A phenylalanine, flanked by leucines and a methionine, lies in a helical stretch near the N terminus of the target, a putative bacterial pterin-4-alpha-carbinolamine dehydratase. The binder was a 113-residue nanobody, numbered sequentially rather than by an antibody scheme. All structures and binding outcomes here came from computation, and none was measured.

Target sequence: MLLHEIAKFRLHQFITLMWAEVDSKLTRTFQFSNFVEAWGFMTKVALLAEKMNHHPEWSNVYNKVEIHLTTHDSGNTVTNKDRELALAIDRLLM

Starting nanobody: EVQLVESGGGVVQPGGSLRLSCVASRIISSSFVMAWYRQTPGNQRDWLATIGLDDLTDYADSVKGRFTVSRDNAKNTVYLQMNSLRPEDTALYYCRDMQTLYWGQGTLVTVSS

Predicted complex (target, then binder):
């Protein structure tokens, strides 16, 4: 594995420490300074979700965004689709 | 609640170096993913670097090769070594706990000839 690919793999690992698996969903709550920042974040997540053809269950109250990821196919379980979307979402904070 | 205190900012000439520190004054050991950001007046905070539990690091293209993030877990401290500083690096620098998204108070870096 090239050094660049090792760094990407390791970054993926520590980013996924931010999400908790609760009730068969990968869940995280994000808190921003205000609604504009929260809405901007949600807009970017929506574009990512559509590009990846995998969409979250989510809610927003003022500066807080709660995101739940699960795959509804034959299991309603957390899959790699959920983990890849979670990684892409966390990278938006960067 | 996590409390983060940045220090080490100051005035430096172009080409100079500074090392910033971010000390956690409460327990952050359950979350070792920390990041540095900076902000100029009228703009949003820009991400610069992240360091994780296994000392895995990542950098924004604008600072890659010039800035290095590191930490000392025994002291609950994260560092940002800034080399080859430029006037455009003038900003208020923040550390952030990426699990809780809490910010420090910021430390001012001015790069001026």
């Amino acid at each position: 594995m090239l050094l660049h690919e090792i760094a990407k793999f390791r970054l993926h690992q520590f980013i996924t420490l931010m999400w908790a698996e609760v009730d068969s969903k990968l869940t995280r709550t994000f808190q921003f300074s205000n609604f504009v920042e929260a809405w901007g974040f949600m807009t970017k997540v929506a574009l990512l979700a559509e590009k990846m053809n995998h969409h979250p269950e989510w809610s927003n109250v003022y500066n807080k965004v709660e995101i739940h990821l699960t795959t509804h196919d034959s299991g309603n379980t957390v899959t790699n689709k959920d983990r890849e979307l979670a990684l892409a979402i966390d990278r938006l904070l960067m | 609640e996590v409390q983060l205190v940045e220090s080490g900012g100051g005035v430096v000439q172009p080409g100079g170096s500074l090392r910033l520190s971010c000390v956690a004054s409460r327990i952050i050991s359950s979350s070792f993913v920390m990041a540095w950001y900076r902000q100029t007046p009228g703009n949003q905070r820009d991400w610069l670097a992240t360091i994780g539990l296994d000392d895995l690091t990542d950098y924004a293209d604008s600072v890659k090769g010039r800035f290095t993030v590191s930490r000392d877990n025994a002291k609950n401290t994260v560092y940002l070594q800034m080399n080859s500083l430029r006037p455009e690096d003038t900003a208020l620098y923040y550390c952030r706990d990426m699990q809780t998204l809490y910010w420090g108070q910021g430390t001012l870096v001015t790069v001026s000839s």

The starting nanobody, which had no reliably modelled position on the target, served as the first working design.

## Design 1: D58Y

D58Y replaced an acidic CDR2 residue, with no assignable contacts, by an aromatic one. It weakened predicted binding and was dropped. The variant's placement was also uncertain, leaving no structural explanation.

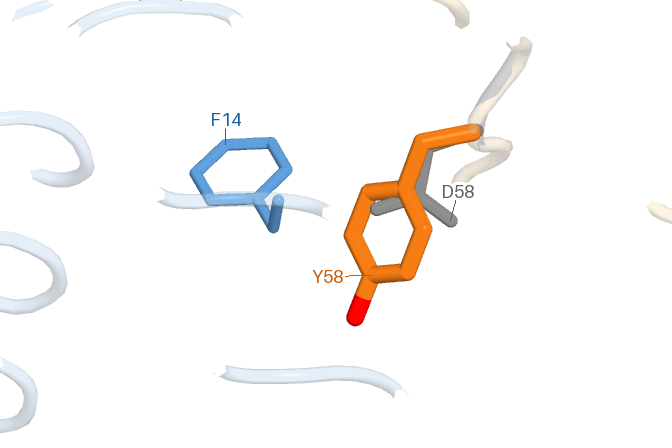
D58Y near target Phe14, with the old binder laid onto the new pose, the old side chain gray, the new one orange and target residues blue. The close-ups each come from a single predicted structure, whose polar contacts are dashed; the text follows the consensus of the predictions, so the two can differ.

## Design 2: G52V+L101I

The binder was altered by G52V+L101I, adding β-branched side chains at CDR2 and CDR3 positions without known partners. Its predicted grip loosened, and neither mutation was kept. No dependable binding mode emerged to show why.

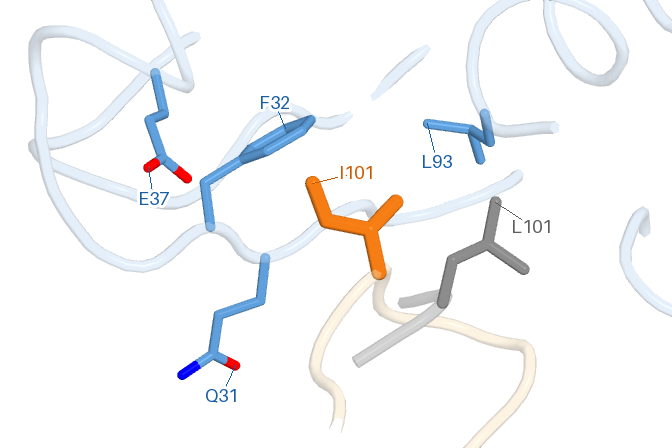
L101I near target Gln31, Phe32, Glu37 and Leu93, with the old binder laid onto the new pose.

## Design 3: L56E+L101W

Bearing L56E+L101W, which exchanged CDR2 and CDR3 leucines of undefined contacts for an acid and a large aromatic, the binder was predicted to bind less strongly. The complex remained too uncertain to interpret, and the pair was discarded.

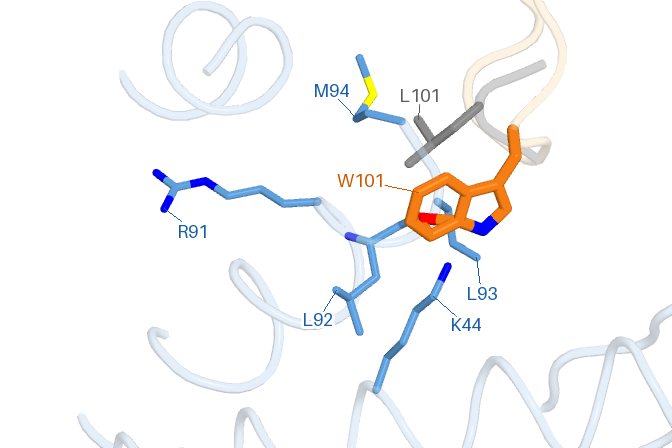
L101W near target Lys44, Arg91, Leu92, Leu93 and Met94, with the old binder laid onto the new pose.

## Design 4: V33F+L56E

V33F+L56E combined the same glutamate with a larger CDR1 residue; neither original side chain had an established partner. The pair weakened computed binding, again without a trustworthy pose to explain it. The starting sequence remained the working design.

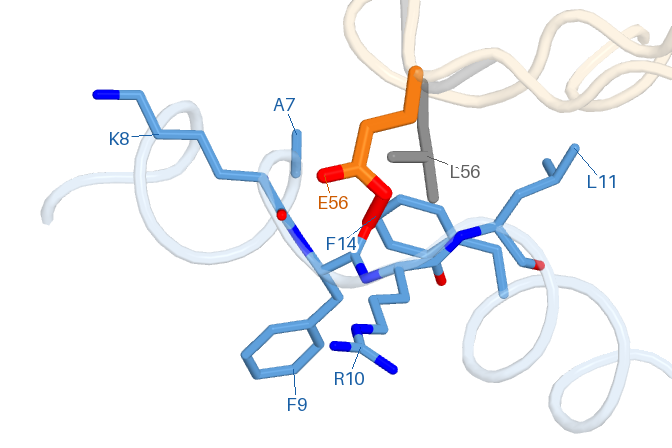
L56E near target Ala7, Lys8, Phe9, Arg10, Leu11 and Phe14, with the old binder laid onto the new pose.

## Design 5: F32Y+T50M

The binder was altered by F32Y+T50M, at CDR1 and CDR2 positions whose contacts were unresolved. Its predicted grip tightened greatly, and this became the working design.

A defined interface appeared. Binder Met50 packed against target Phe14 and Met94, while binder Tyr32 made no consistent contact. Methionine is longer and less polar than threonine and could plausibly mould itself to this hydrophobic surface, although neither mutation was tested alone.

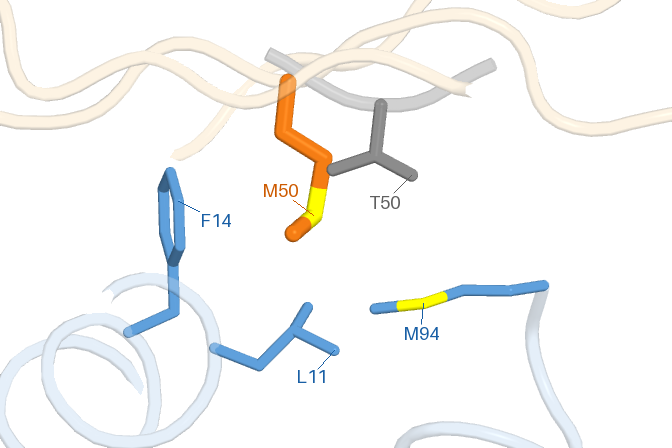
T50M with target Leu11, Phe14 and Met94.

## Design 6: L53P+L101H

L53P+L101H changed CDR2 Leu53, which rested on target Leu17, and CDR3 Leu101, which lay against target Phe30, Phe32 and Leu93. Bearing both, the binder was predicted to bind far less strongly, and they were rejected. The pose became unreliable. Proline may have strained the loop, or polar histidine may have suited the nonpolar patch poorly.

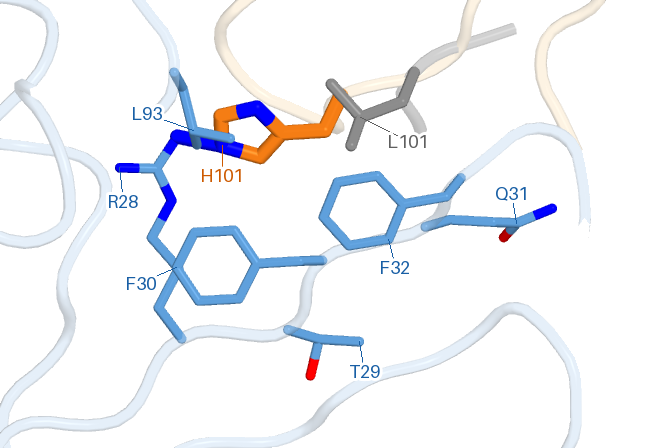
L101H with target Arg28, Thr29, Phe30, Gln31, Phe32 and Leu93.

## Design 7: S31Q+V33L

In CDR1, Ser31 grazed target Leu17, and Val33 nestled against target Phe14, Leu17 and Met18. S31Q+V33L sharply weakened predicted binding and was dropped. The binder could no longer be placed with confidence. Both side chains had grown, so crowding against the helix was plausible, but the responsible position was not identified.

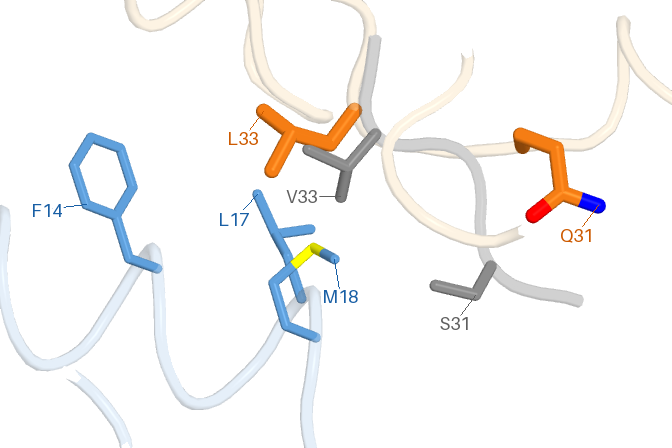
S31Q+V33L with target Phe14, Leu17 and Met18.

## Design 8: L53S

The binder was altered by L53S, removing the CDR2 leucine that met target Leu17. Its predicted grip stayed about the same, and the working design was unchanged. Serine only brushed Leu17, suggesting that a large hydrophobic group here contributed little.

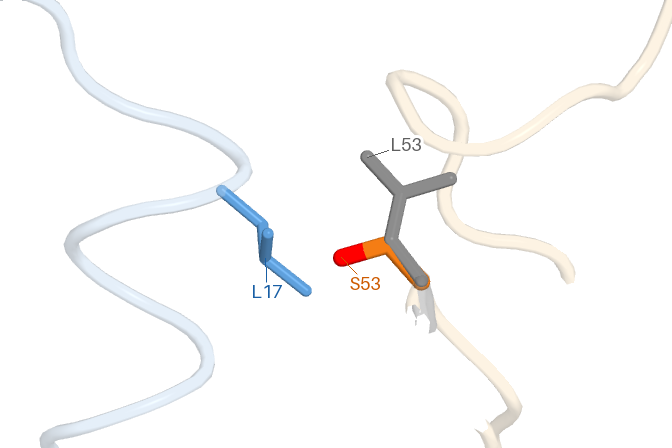
L53S with target Leu17.

## Design 9: L56V

CDR2 Leu56 lay against target Gln13 and Phe14. Bearing L56V, the binder was predicted to bind less strongly, so leucine stayed.

Valine retained those partners and added target Arg10. Elsewhere, however, binder Asp58 lost Arg10, and binder Leu101 lost target Phe32 and Leu93. The shorter side chain may have shifted the whole nanobody, at the expense of distant packing.

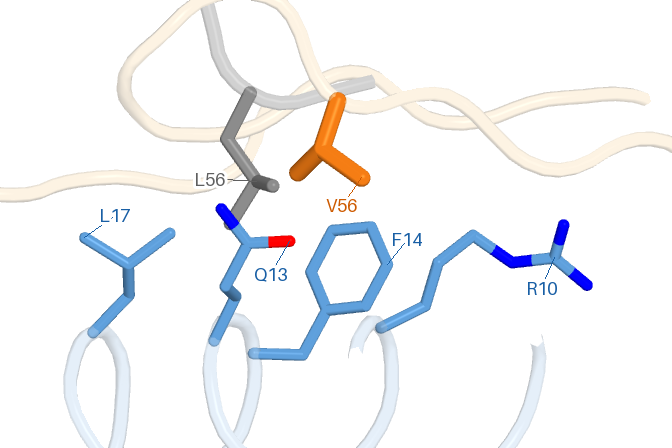
L56V with target Arg10, Gln13, Phe14 and Leu17.

## Design 10: Q99D+L101S

In CDR3, Gln99 lightly touched target Leu17, Met18, Arg28 and Thr29, and Leu101 covered target Phe30, Phe32 and Leu93. Q99D+L101S greatly weakened modelled binding and was discarded. No credible pose remained. Serine probably could not replace leucine's hydrophobic contact, though the added negative charge might also have contributed.

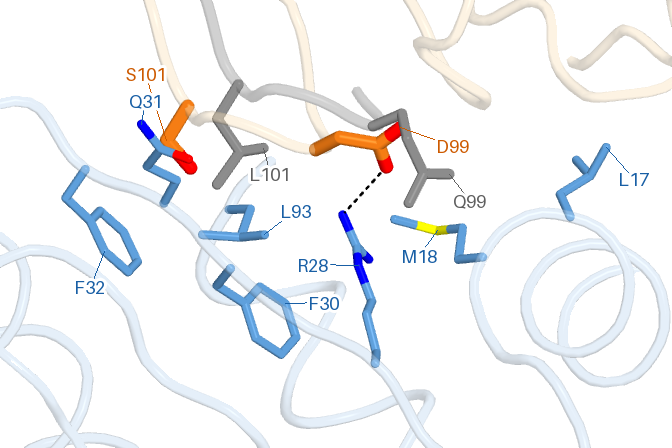
Q99D+L101S with target Leu17, Met18, Arg28, Phe30, Gln31, Phe32 and Leu93.

## Design 11: L53S+D58Y

The binder was altered by L53S+D58Y in CDR2, where Leu53 contacted target Leu17 and Asp58 contacted target Arg10. Its predicted grip tightened, and both mutations entered the working design.

Ser53 stayed against Leu17, Tyr58 spread over target Ala7, Leu11, Phe14 and Met94, and binder Leu56 gained Arg10. Because L53S alone had been neutral, the gain probably came from the tyrosine ring covering nonpolar surface. D58Y had been unfavorable in the starting sequence, so its benefit apparently depended on the other mutations now present.

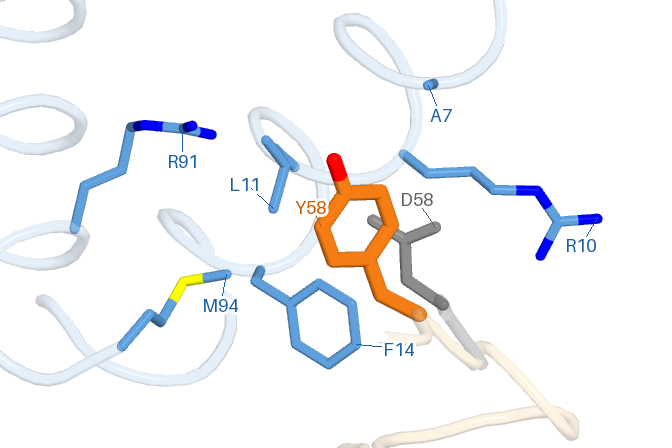
D58Y with target Ala7, Arg10, Leu11, Phe14, Arg91 and Met94.

## Design 12: L56N+R96W

CDR2 Leu56 now packed against target Arg10, Gln13 and Phe14, while CDR3 Arg96 skimmed target Leu93. Bearing L56N+R96W, the binder was predicted to bind much less strongly, and the pair was rejected. Its placement became uncertain. Either a polar amide beside Phe14 or a bulky indole at the base of CDR3 could have been responsible.

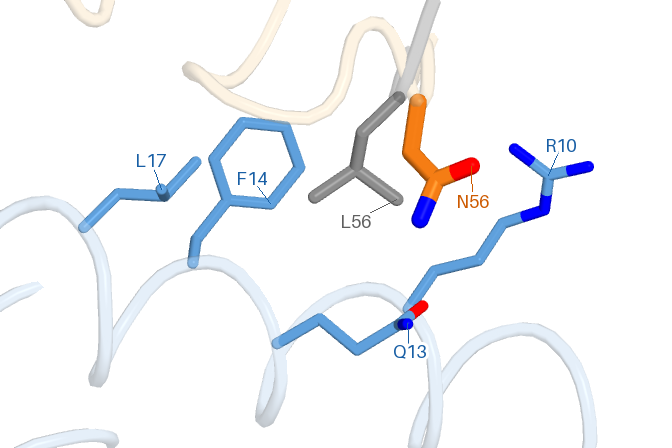
L56N with target Arg10, Gln13, Phe14 and Leu17, with the variant laid onto the earlier design's pose.

## Design 13: Y58W

Y58W enlarged the CDR2 ring that covered target Ala7, Leu11, Phe14 and Met94. It greatly weakened predicted binding, so tyrosine was retained.

Tryptophan contacted target Phe14 and Leu17 but gave up the other partners, and binder Leu56 lost Phe14. The indole apparently did not fit where tyrosine had lain and disturbed its neighbor's packing.

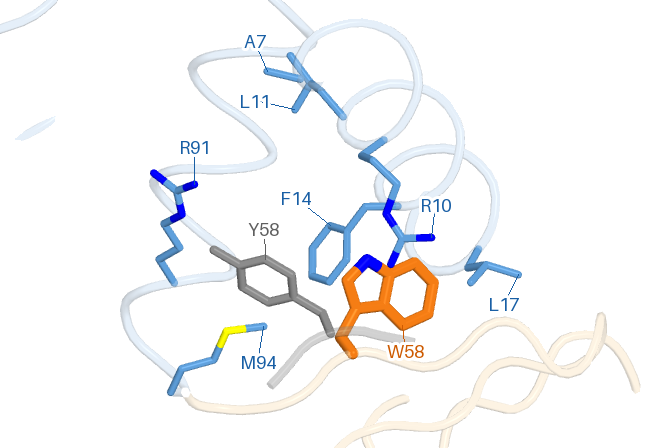
Y58W with target Ala7, Arg10, Leu11, Phe14, Leu17, Arg91 and Met94.

## Design 14: L56V+Y102F

The binder was altered by L56V+Y102F. CDR2 Leu56 had rested on target Arg10, Gln13 and Phe14, and CDR3 Tyr102 had hydrogen-bonded to target Gln31. The predicted grip loosened considerably, and neither mutation was kept.

Val56 barely reached Arg10, Phe102 only grazed Gln31, and binder Tyr58 lost target Met94. Valine had already been unfavorable alone, and removing the tyrosine hydroxyl may have added to the cost.

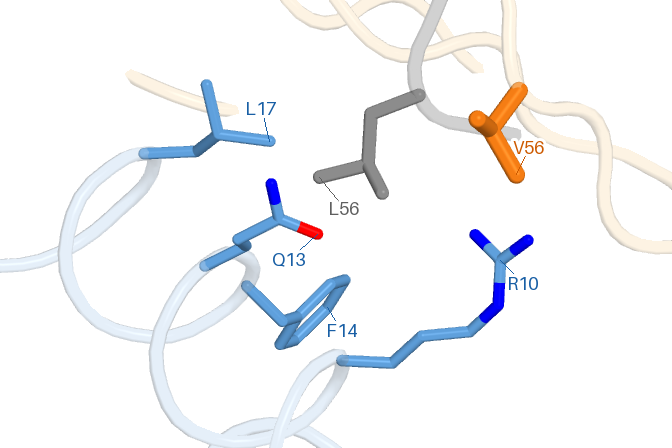
L56V with target Arg10, Gln13, Phe14 and Leu17.

## Design 15: L101R

CDR3 Leu101 sat against target Phe30, Phe32 and Leu93. Bearing L101R, the binder was predicted to bind far less strongly, and the mutation was dropped. This change alone erased the well-defined pose, probably because a long, charged side chain was ill suited to the nonpolar patch.

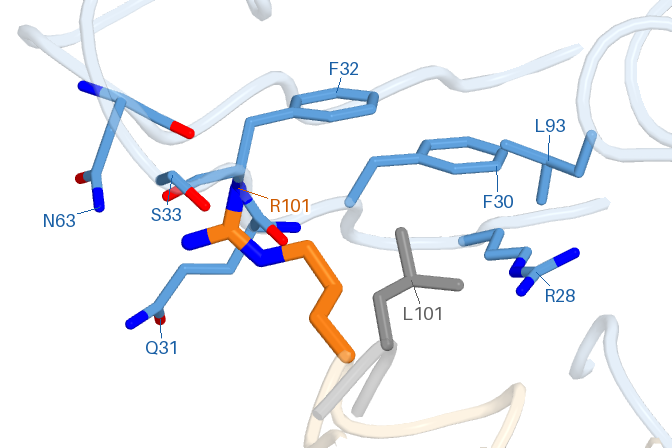
L101R with target Arg28, Phe30, Gln31, Phe32, Ser33, Asn63 and Leu93, with the variant laid onto the earlier design's pose.

## Design 16: G52W+S53F

In CDR2, Gly52 lightly touched target Phe14 and Leu17, and Ser53 lay against Leu17. G52W+S53F severely weakened computed binding and was discarded. No reliable pose survived. With the loop already close to the helix, there was probably too little room for this pair of aromatic side chains.

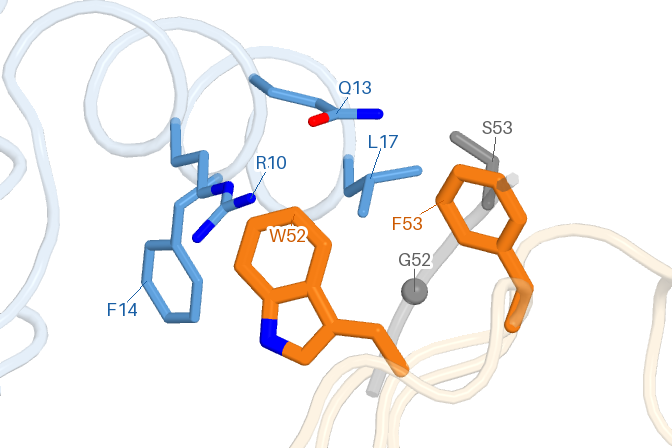
G52W+S53F with target Arg10, Gln13, Phe14 and Leu17.

## Design 17: D54E

The binder was altered by D54E, lengthening an acidic CDR2 residue that had no persistent target contact. Its predicted grip tightened, and the mutation was kept. Glutamate made no persistent contact either, so the contacts did not explain the gain.

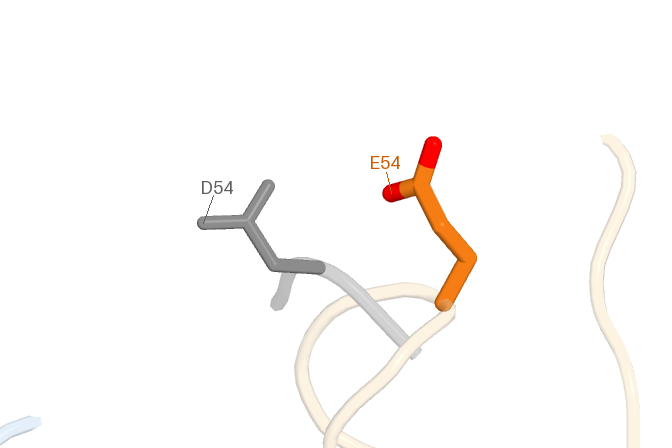
D54E, with the old binder laid onto the new pose and no target residue close enough to be drawn.

## Final design and preferences of the target

Design 17, carrying F32Y+T50M+L53S+D54E+D58Y, was the best overall, with a confidently modelled interface and far stronger predicted binding than the starting nanobody.

Final sequence: EVQLVESGGGVVQPGGSLRLSCVASRIISSSYVMAWYRQTPGNQRDWLAMIGSEDLTYYADSVKGRFTVSRDNAKNTVYLQMNSLRPEDTALYYCRDMQTLYWGQGTLVTVSS

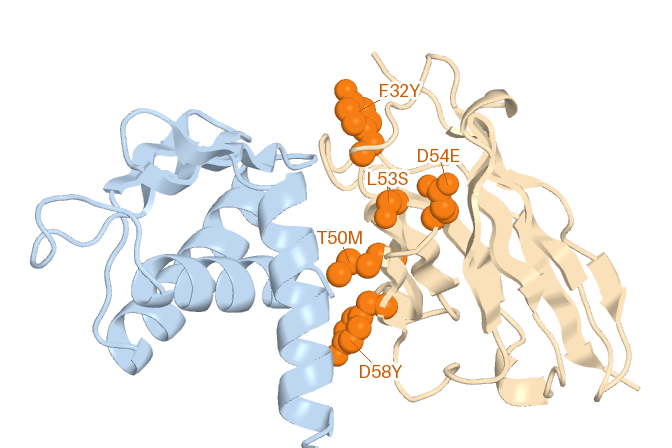
The final complex, with the target pale blue, the binder pale orange and side chains that differ from the start as orange spheres.

The predictions favored closely fitted hydrophobic coverage around target Phe14. Binder Val33, Met50, Leu56 and Tyr58 all converged on it, supplying a compact branched side chain, a flexible nonpolar one, a longer aliphatic one and a single aromatic ring. Val33 also covered target Leu17 and Met18, Leu56 met Gln13, and Tyr58 extended to Ala7, Arg10 and Leu11. Target Met94 was enclosed by Met50, Tyr58 and framework Trp47.

A second patch, target Phe30 and Phe32, favored leucine at binder position 101. Binder Met98 packed against target Leu93 and formed a backbone hydrogen bond to target Arg28, while framework Tyr37 hydrogen-bonded to the Leu93 backbone.

Binder position 53 tolerated serine, and position 54 favored glutamate over aspartate for unexplained reasons. The predictions argued against arginine at 101, valine at 56 and tryptophan at 58. Less certainly, since the evidence came from paired mutations, they also disfavored polar residues at 56 or 101, added bulk at 31, 33 or 52, and loss of the Tyr102 hydroxyl.